Antibody recognition of proteinase inhibitor I13

Target, proteinase inhibitor I13 from Pentapetalae: MASICEQVEQGKTSWPELVGETGECAATTIKNENPLVNTRIILEGTVIPLIYICDRVLIWVNDKGITIQTPTIG

Starting antibody Fv, with heavy (HC) and light (LC) chains each numbered sequentially: VH: QVQLVQSGAEVKKPGASVKVSCKGSGYTFTRSFIHWVRQAPGQRLEWIGEINTNNGNTKYNQKFKGRVTLTVDISASTAYMELSSLRSEDTAVYYCARLVGSSGSGGGLDIWGQGTLVTVSS VL: DVVMTQSPLSLPVTPGEPASISCRSSQSLLDFEGYNLLNWYLQKPGQSPQLLIYGASNRFSGVPDRFSGSGSGTDFTLKISRVEAEDVGVYYCMQLLQPPATFGQGTKVEIK

Predicted complex (target, then binder):
Amino acid sequence: MASICEQVEQGKTSWPELVGETGECAATTIKNENPLVNTRIILEGTVIPLIYICDRVLIWVNDKGITIQTPTIG
Amino acid sequence: QVQLVQSGAEVKKPGASVKVSCKGSGYTFTRSFIHWVRQAPGQRLEWIGEINTNNGNTKYNQKFKGRVTLTVDISASTAYMELSSLRSEDTAVYYCARLVGSSGSGGGLDIWGQGTLVTVSS
Amino acid sequence: DVVMTQSPLSLPVTPGEPASISCRSSQSLLDFEGYNLLNWYLQKPGQSPQLLIYGASNRFSGVPDRFSGSGSGTDFTLKISRVEAEDVGVYYCMQLLQPPATFGQGTKVEIK
């Protein structure tokens, strides 16, 4: 069976259409469209580690919970 | 096979610039970070910076104070490191390395280039 | 910058015996998800570094099970249960939590 990274790679990897949606709506849409990824809603300005995670989508939100950049795997 | 292949050794004079290439093969180049690390003779490994190979976003070690520029050419599956205003203390082996991880465990630099010796001498 | 301190810096070992290398960071390496961003690398003579352990305790693919990592926060340990001749080289810990990423000084492991 292909590794999780290989399997995730075969699905959708970027969601430009979700900028402007709430983080919760974005998370639901992303999980529906690629069930192998894990989403995490993150407040803008949060320091994140120097790593690429092949089955994660970070959803960056402002202080009103609105998605402010394209969610992508990483 | 997954590999990173770097350009050959360089000899430079102080004040010059060097551009080292790092070509990835055997994996999806745009689904990783490329980190650059150097090692001066007899010294510990030193981090230079990282680049997101999909969008070109970079983070740099401020020690280099704007002397380093990291870029990618996605169509060539190649990352580049340019270091300017070279000094004798920049003499080192320069490595590129891939970072890919997964949820729950993080990741590490799992594939390293063979290294590029850059010698800076007057 | 996060300072990484290794101990010992030189470690002569007898083949077949255990070895232990300590790494301490100047601040916690736990990320926003509670994972430790600490890796271990081996650089054999004349070679590029190779990944042994990521996330403090996860063995990288192909790494023999005699290698194990442990620790959390600021104190980490790499253990080799029975040292073999092929294990000689310099071992580095590395943090990937905050830029600049930083390495320990290295621990040179030698036979005898």

All structures and binding effects here are predictions, and experiments might show otherwise.

(1) HC Glu50→Val with LC Pro99→Phe gives a poorer predicted binder than the starting design. Both new side chains still rest against target Leu50, but HC Lys59 loses its contact there. HC Arg31 also trades packing against target Thr13 for a salt bridge to Glu9. The larger ring may disturb the fit around Leu50, though neither swap is tested alone.

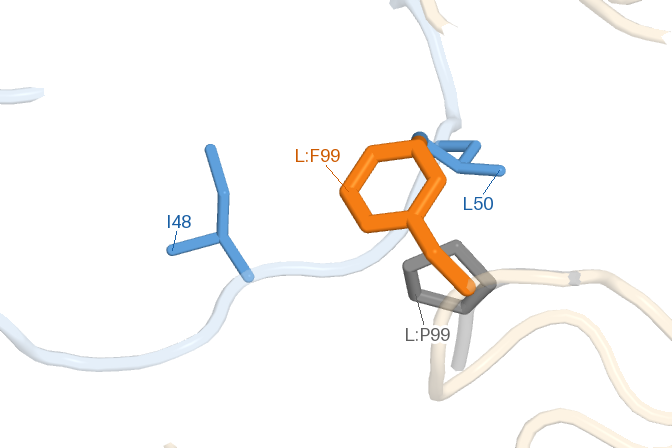
LC Pro99→Phe beside target Ile48 and Leu50, with the old side chain gray, the new one orange and target residues blue. Only one of the repeated predictions is pictured each time, with dashes for its possible hydrogen bonds; a bond that most other predictions lack is treated as absent in the text.

(2) Combining HC Ser103→Asp, HC Gly106→Glu and LC Pro99→Thr is expected to reduce affinity. The serine side chain hydrogen-bonds to target Asn38 and Asp55, whereas aspartate keeps only a backbone bond and probably repels Asp55. The glutamate finds no steady partner, and the threonine only grazes target Leu50. HC His35 loses its bond to the Leu50 backbone, and LC Leu96 its packing against target Ile51.

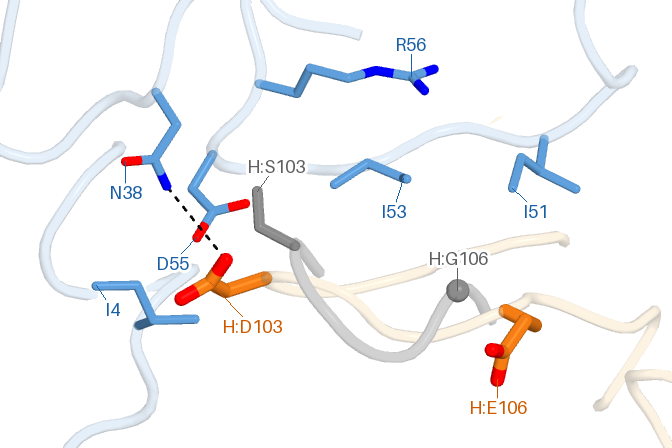
HC Ser103→Asp and HC Gly106→Glu with target Asn38, Ile51, Ile53 and Asp55.

(3) HC Val100→Pro and LC Leu37→Ala leave predicted affinity about level. Alanine reaches target Pro49 but no longer Ile51, proline remains marginal, and HC Thr28 lets go of target Glu9. New backbone hydrogen bonds from HC Ser102 to target Tyr52 and Cys54 may offset the losses. The starting design remains the incumbent.

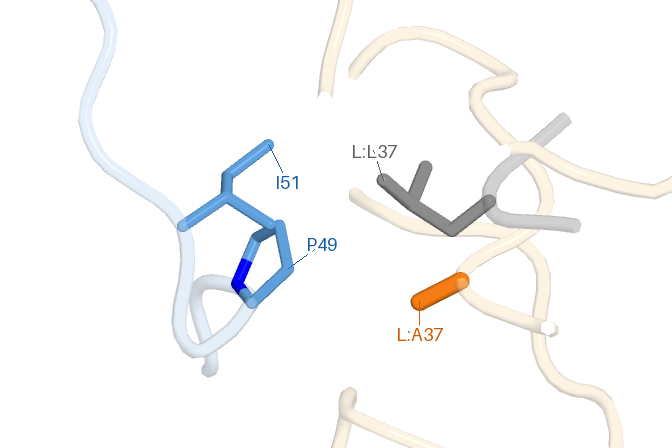
LC Leu37→Ala near target Pro49 and Ile51.

(4) The candidate with HC Gly101→Val, HC Ser102→Phe and LC Pro99→Lys is a far poorer predicted binder, with no reliable bound structure. In the incumbent, the glycine pairs its backbone with target Tyr52 and Cys54, and the proline lies against target Leu50. Added bulk could obstruct that pairing, while a charge would suit the leucine poorly.

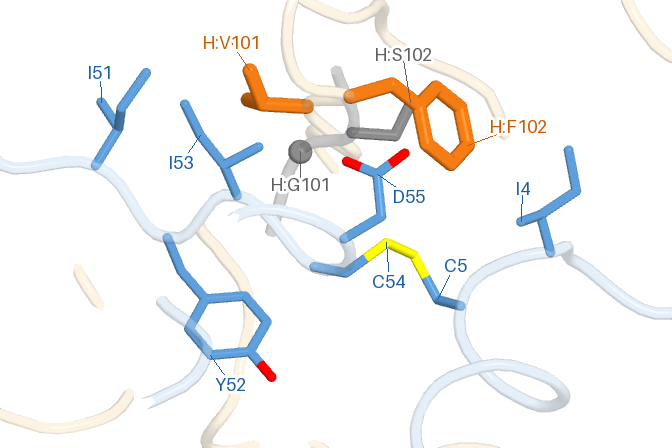
HC Gly101→Val and HC Ser102→Phe with target Ile4, Tyr52, Ile53 and Cys54.

(5) Reduced affinity is expected from HC Ser32→Ile with HC Val100→Asp. Both original residues brush target Tyr52, and neither replacement holds a steady contact. Hydrogen bonds also disappear from HC Thr28, His35 and Ser103 to target Glu9, Leu50 and Asn38, respectively, suggesting that peripheral residues help position the binding loops.

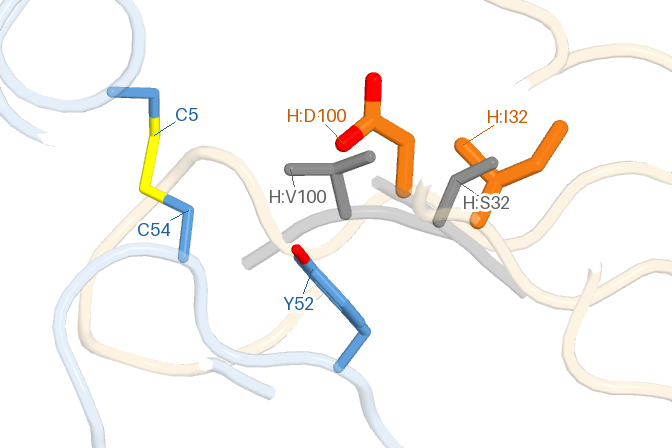
HC Ser32→Ile and HC Val100→Asp near target Cys5, Tyr52 and Cys54.

(6) HC Ser102→Thr with LC Leu97→Arg gives a better predicted binder. Threonine adds a light touch on target Cys5, while arginine replaces packing against target Pro49 with a hydrogen bond to the Val47 backbone. A long donor side chain suits a backbone carbonyl, but either swap could account for the gain. Both carry forward in the new incumbent.

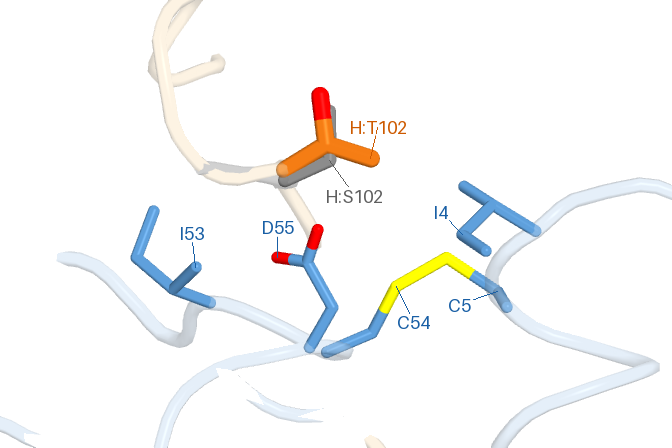
HC Ser102→Thr among target Ile4, Cys5, Ile53, Cys54 and Asp55.

(7) LC Phe32→Met and LC Leu96→Glu are together expected to reduce affinity. The aromatic ring spans target Arg40, Ile42 and Ile48, whereas methionine covers only Ile42. Glutamate preserves the backbone bond to target Leu50 but not the packing against it, and LC Arg97 loses its bond to target Val47. Thinner nonpolar coverage is a plausible cause.

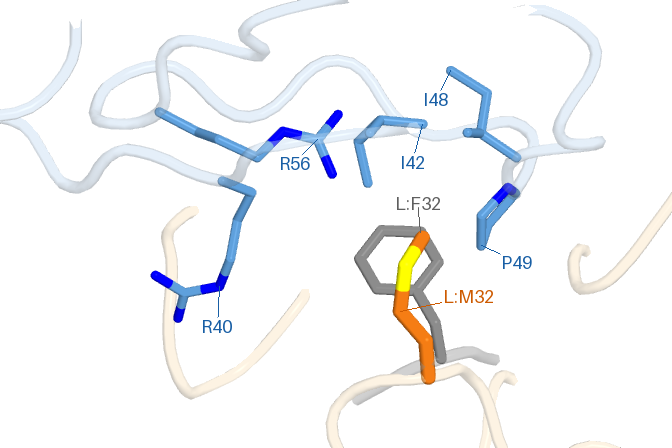
LC Phe32→Met facing target Arg40, Ile42 and Ile48.

(8) With HC Gly101→Tyr and LC Leu96→Ile, the candidate is a much poorer predicted binder. It cannot be placed on the target with confidence, so its contacts are unknown. Both original residues make backbone bonds to the target, and the likelier difficulty is fitting a ring where glycine approaches target Tyr52 and Cys54.

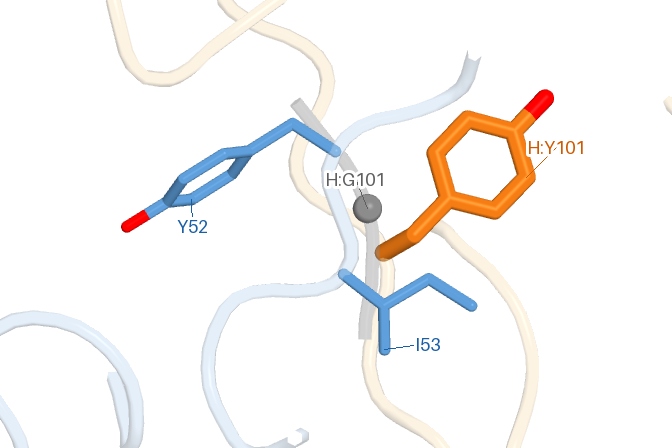
HC Gly101→Tyr beside target Tyr52 and Ile53.

(9) HC Val100→Phe plus LC Ala101→Trp is expected to reduce affinity sharply, and no dependable complex emerges. The incumbent's valine sits against target Tyr52, and its alanine just reaches target Leu50. One or both sites may lack room for an aromatic side chain.

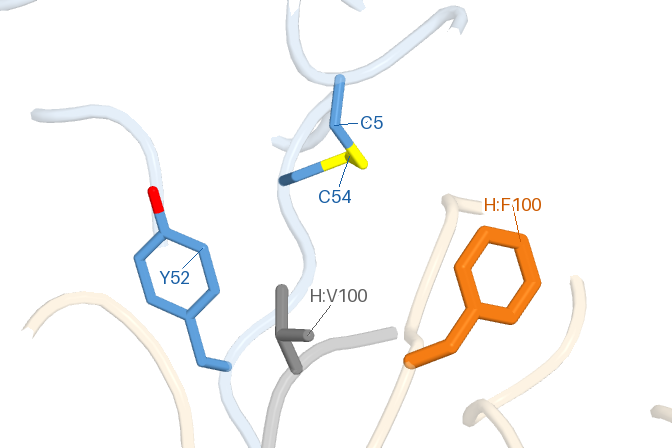
HC Val100→Phe near target Cys5, Tyr52 and Cys54.

(10) The swaps HC Phe33→Pro, LC Leu96→Tyr and LC Pro99→Ser make a far poorer predicted binder whose placement is uncertain. All three original residues press against target Leu50, and the phenylalanine also covers Ile51 and Tyr52. Changing them together probably dismantles the nonpolar cradle for this loop.

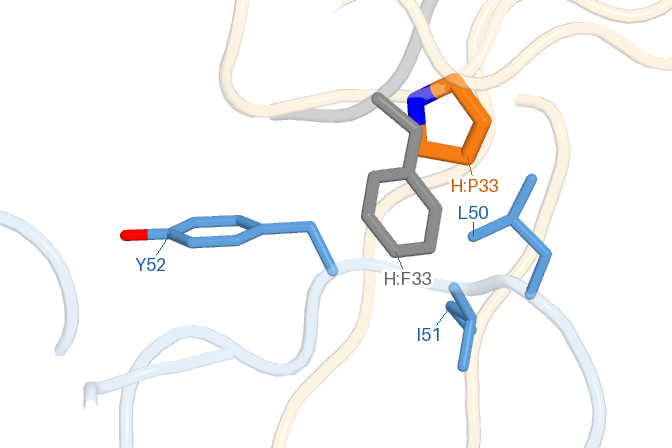
HC Phe33→Pro with target Leu50, Ile51 and Tyr52.

(11) HC Gly104→Ser, HC Gly106→Asn and LC Pro99→Ala are together expected to enhance affinity. The serine has no steady partner, the asparagine skims target Ile51 and Ile53 as glycine does, and the alanine maintains packing against target Leu50. Only LC Gln98 gains a contact, with target Val47, so the contacts explain little. Replacing two glycines might steady the HC loop. This candidate becomes the incumbent.

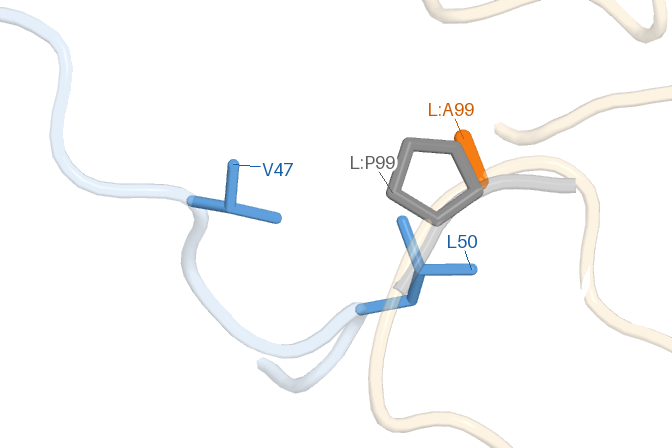
LC Pro99→Ala beside target Val47 and Leu50.

(12) HC Thr102→Ser, LC Leu37→Gln and LC Leu96→Ile yield a comparable predicted binder. Serine loosens the contact with target Ile4, glutamine gives up target Ile51, and isoleucine keeps only the backbone bond to target Leu50. Possibly in compensation, LC Phe32 reaches target Leu58 and LC Glu33 forms a salt bridge with target Arg56. The incumbent stays.

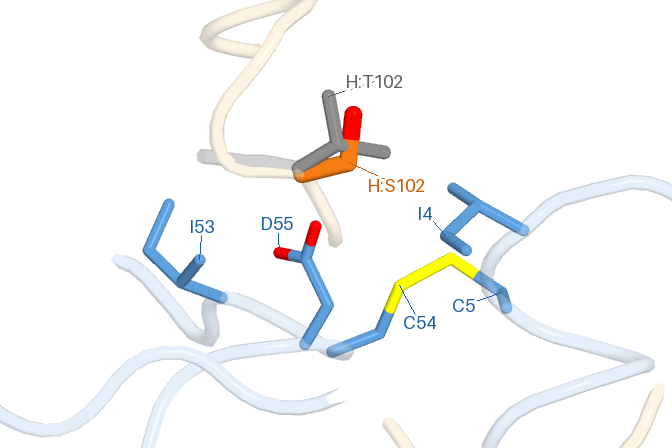
HC Thr102→Ser among target Ile4, Cys5, Ile53, Cys54 and Asp55.

(13) A candidate bearing HC Arg31→Ser, HC His35→Ala and LC Phe32→Arg is a much poorer predicted binder and lacks a trustworthy pose. The swaps remove side chains that contact target Cys5 and Glu9, bond to the target Leu50 backbone, and cover target Ile42 and Ile48. The new arginine might also repel target Arg40.

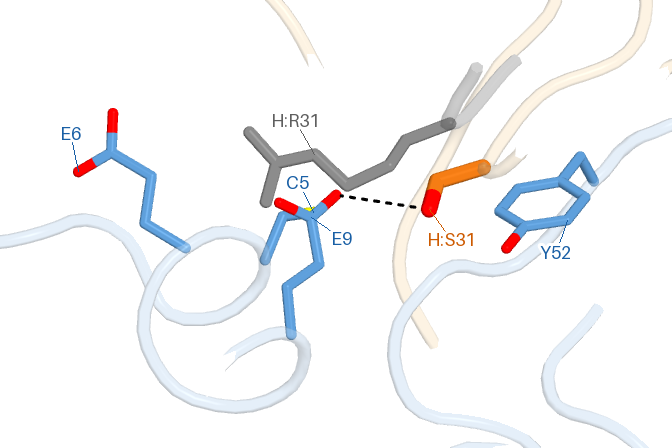
HC Arg31→Ser near target Cys5, Glu6, Glu9 and Tyr52.

(14) HC Ser103→Ile, LC Glu33→Gln and LC Leu96→Arg are expected to reduce affinity greatly. With the bound arrangement unresolved, the explanation rests on the old contacts. Isoleucine has no hydroxyl for target Asn38 and Asp55, glutamine cannot form the salt bridge to target Arg40, and arginine would bring charge to target Leu50 and Ile51. Any of these may contribute.

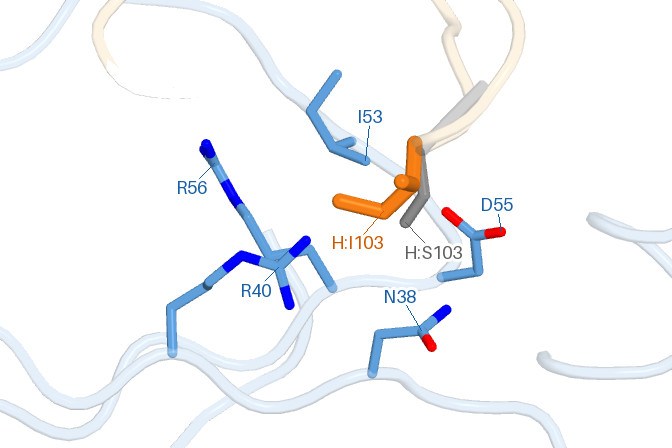
HC Ser103→Ile with target Asn38, Arg40 and Asp55.

(15) Introducing HC Phe33→Gln, LC Glu33→Arg and LC Arg97→Gly produces a far poorer predicted binder, again without a credible complex. Possible causes are the loss of the ring over target Leu50 to Tyr52, a reversed charge opposite target Arg40, and removal of the side chain that bonds to target Val47.

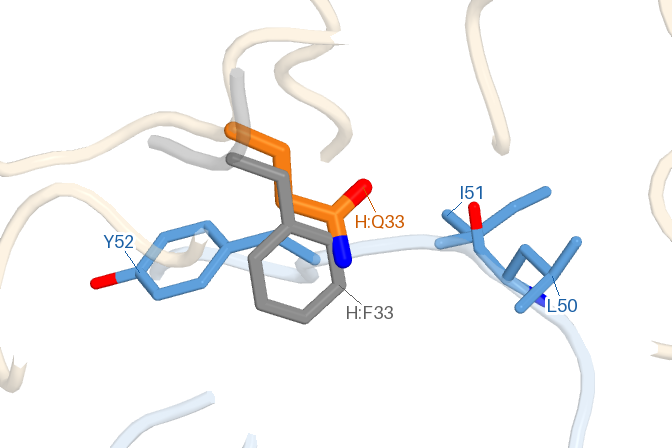
HC Phe33→Gln facing target Leu50, Ile51 and Tyr52.

The best design overall is candidate 11, which carries HC Ser102→Thr, HC Gly104→Ser, HC Gly106→Asn, LC Leu97→Arg and LC Pro99→Ala. It is a far better predicted binder than the start, and its interface is modelled with moderate confidence.

Its sequence: VH: QVQLVQSGAEVKKPGASVKVSCKGSGYTFTRSFIHWVRQAPGQRLEWIGEINTNNGNTKYNQKFKGRVTLTVDISASTAYMELSSLRSEDTAVYYCARLVGTSSSNGGLDIWGQGTLVTVSS VL: DVVMTQSPLSLPVTPGEPASISCRSSQSLLDFEGYNLLNWYLQKPGQSPQLLIYGASNRFSGVPDRFSGSGSGTDFTLKISRVEAEDVGVYYCMQLRQAPATFGQGTKVEIK

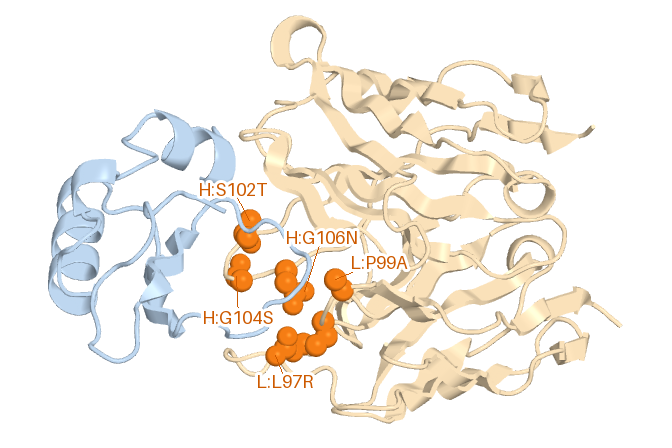
The final complex, with the target pale blue, the antibody pale orange and side chains that differ from the start as orange spheres.

The predictions favor a binder that encloses the target's loop from Pro49 to Tyr52 and hydrogen-bonds to its backbone. That means an aromatic ring at HC 33, a hydrogen-bonding histidine at HC 35, an aliphatic residue at LC 96 and a compact nonpolar one at LC 99, with HC Trp47, Glu50 and Lys59 completing the enclosure of target Leu50. Glycine at HC 101 appears to allow backbone pairing with target Tyr52 and Cys54.

Around this core, they favor a small hydroxyl side chain at HC 103 for target Asn38 and Asp55, a ring at LC 32 over target Ile42 and Ile48, and an acid at LC 33 opposite target Arg40. Arginine at LC 97 can reach the backbone of target Val47, while LC 37 seems tolerant of change. The predictions disfavor added bulk at HC 100, HC 101 and LC 101, new charges around target Leu50, and like charges facing target Asp55 or Arg40. Because every candidate combines swaps, each preference for a single position remains an inference.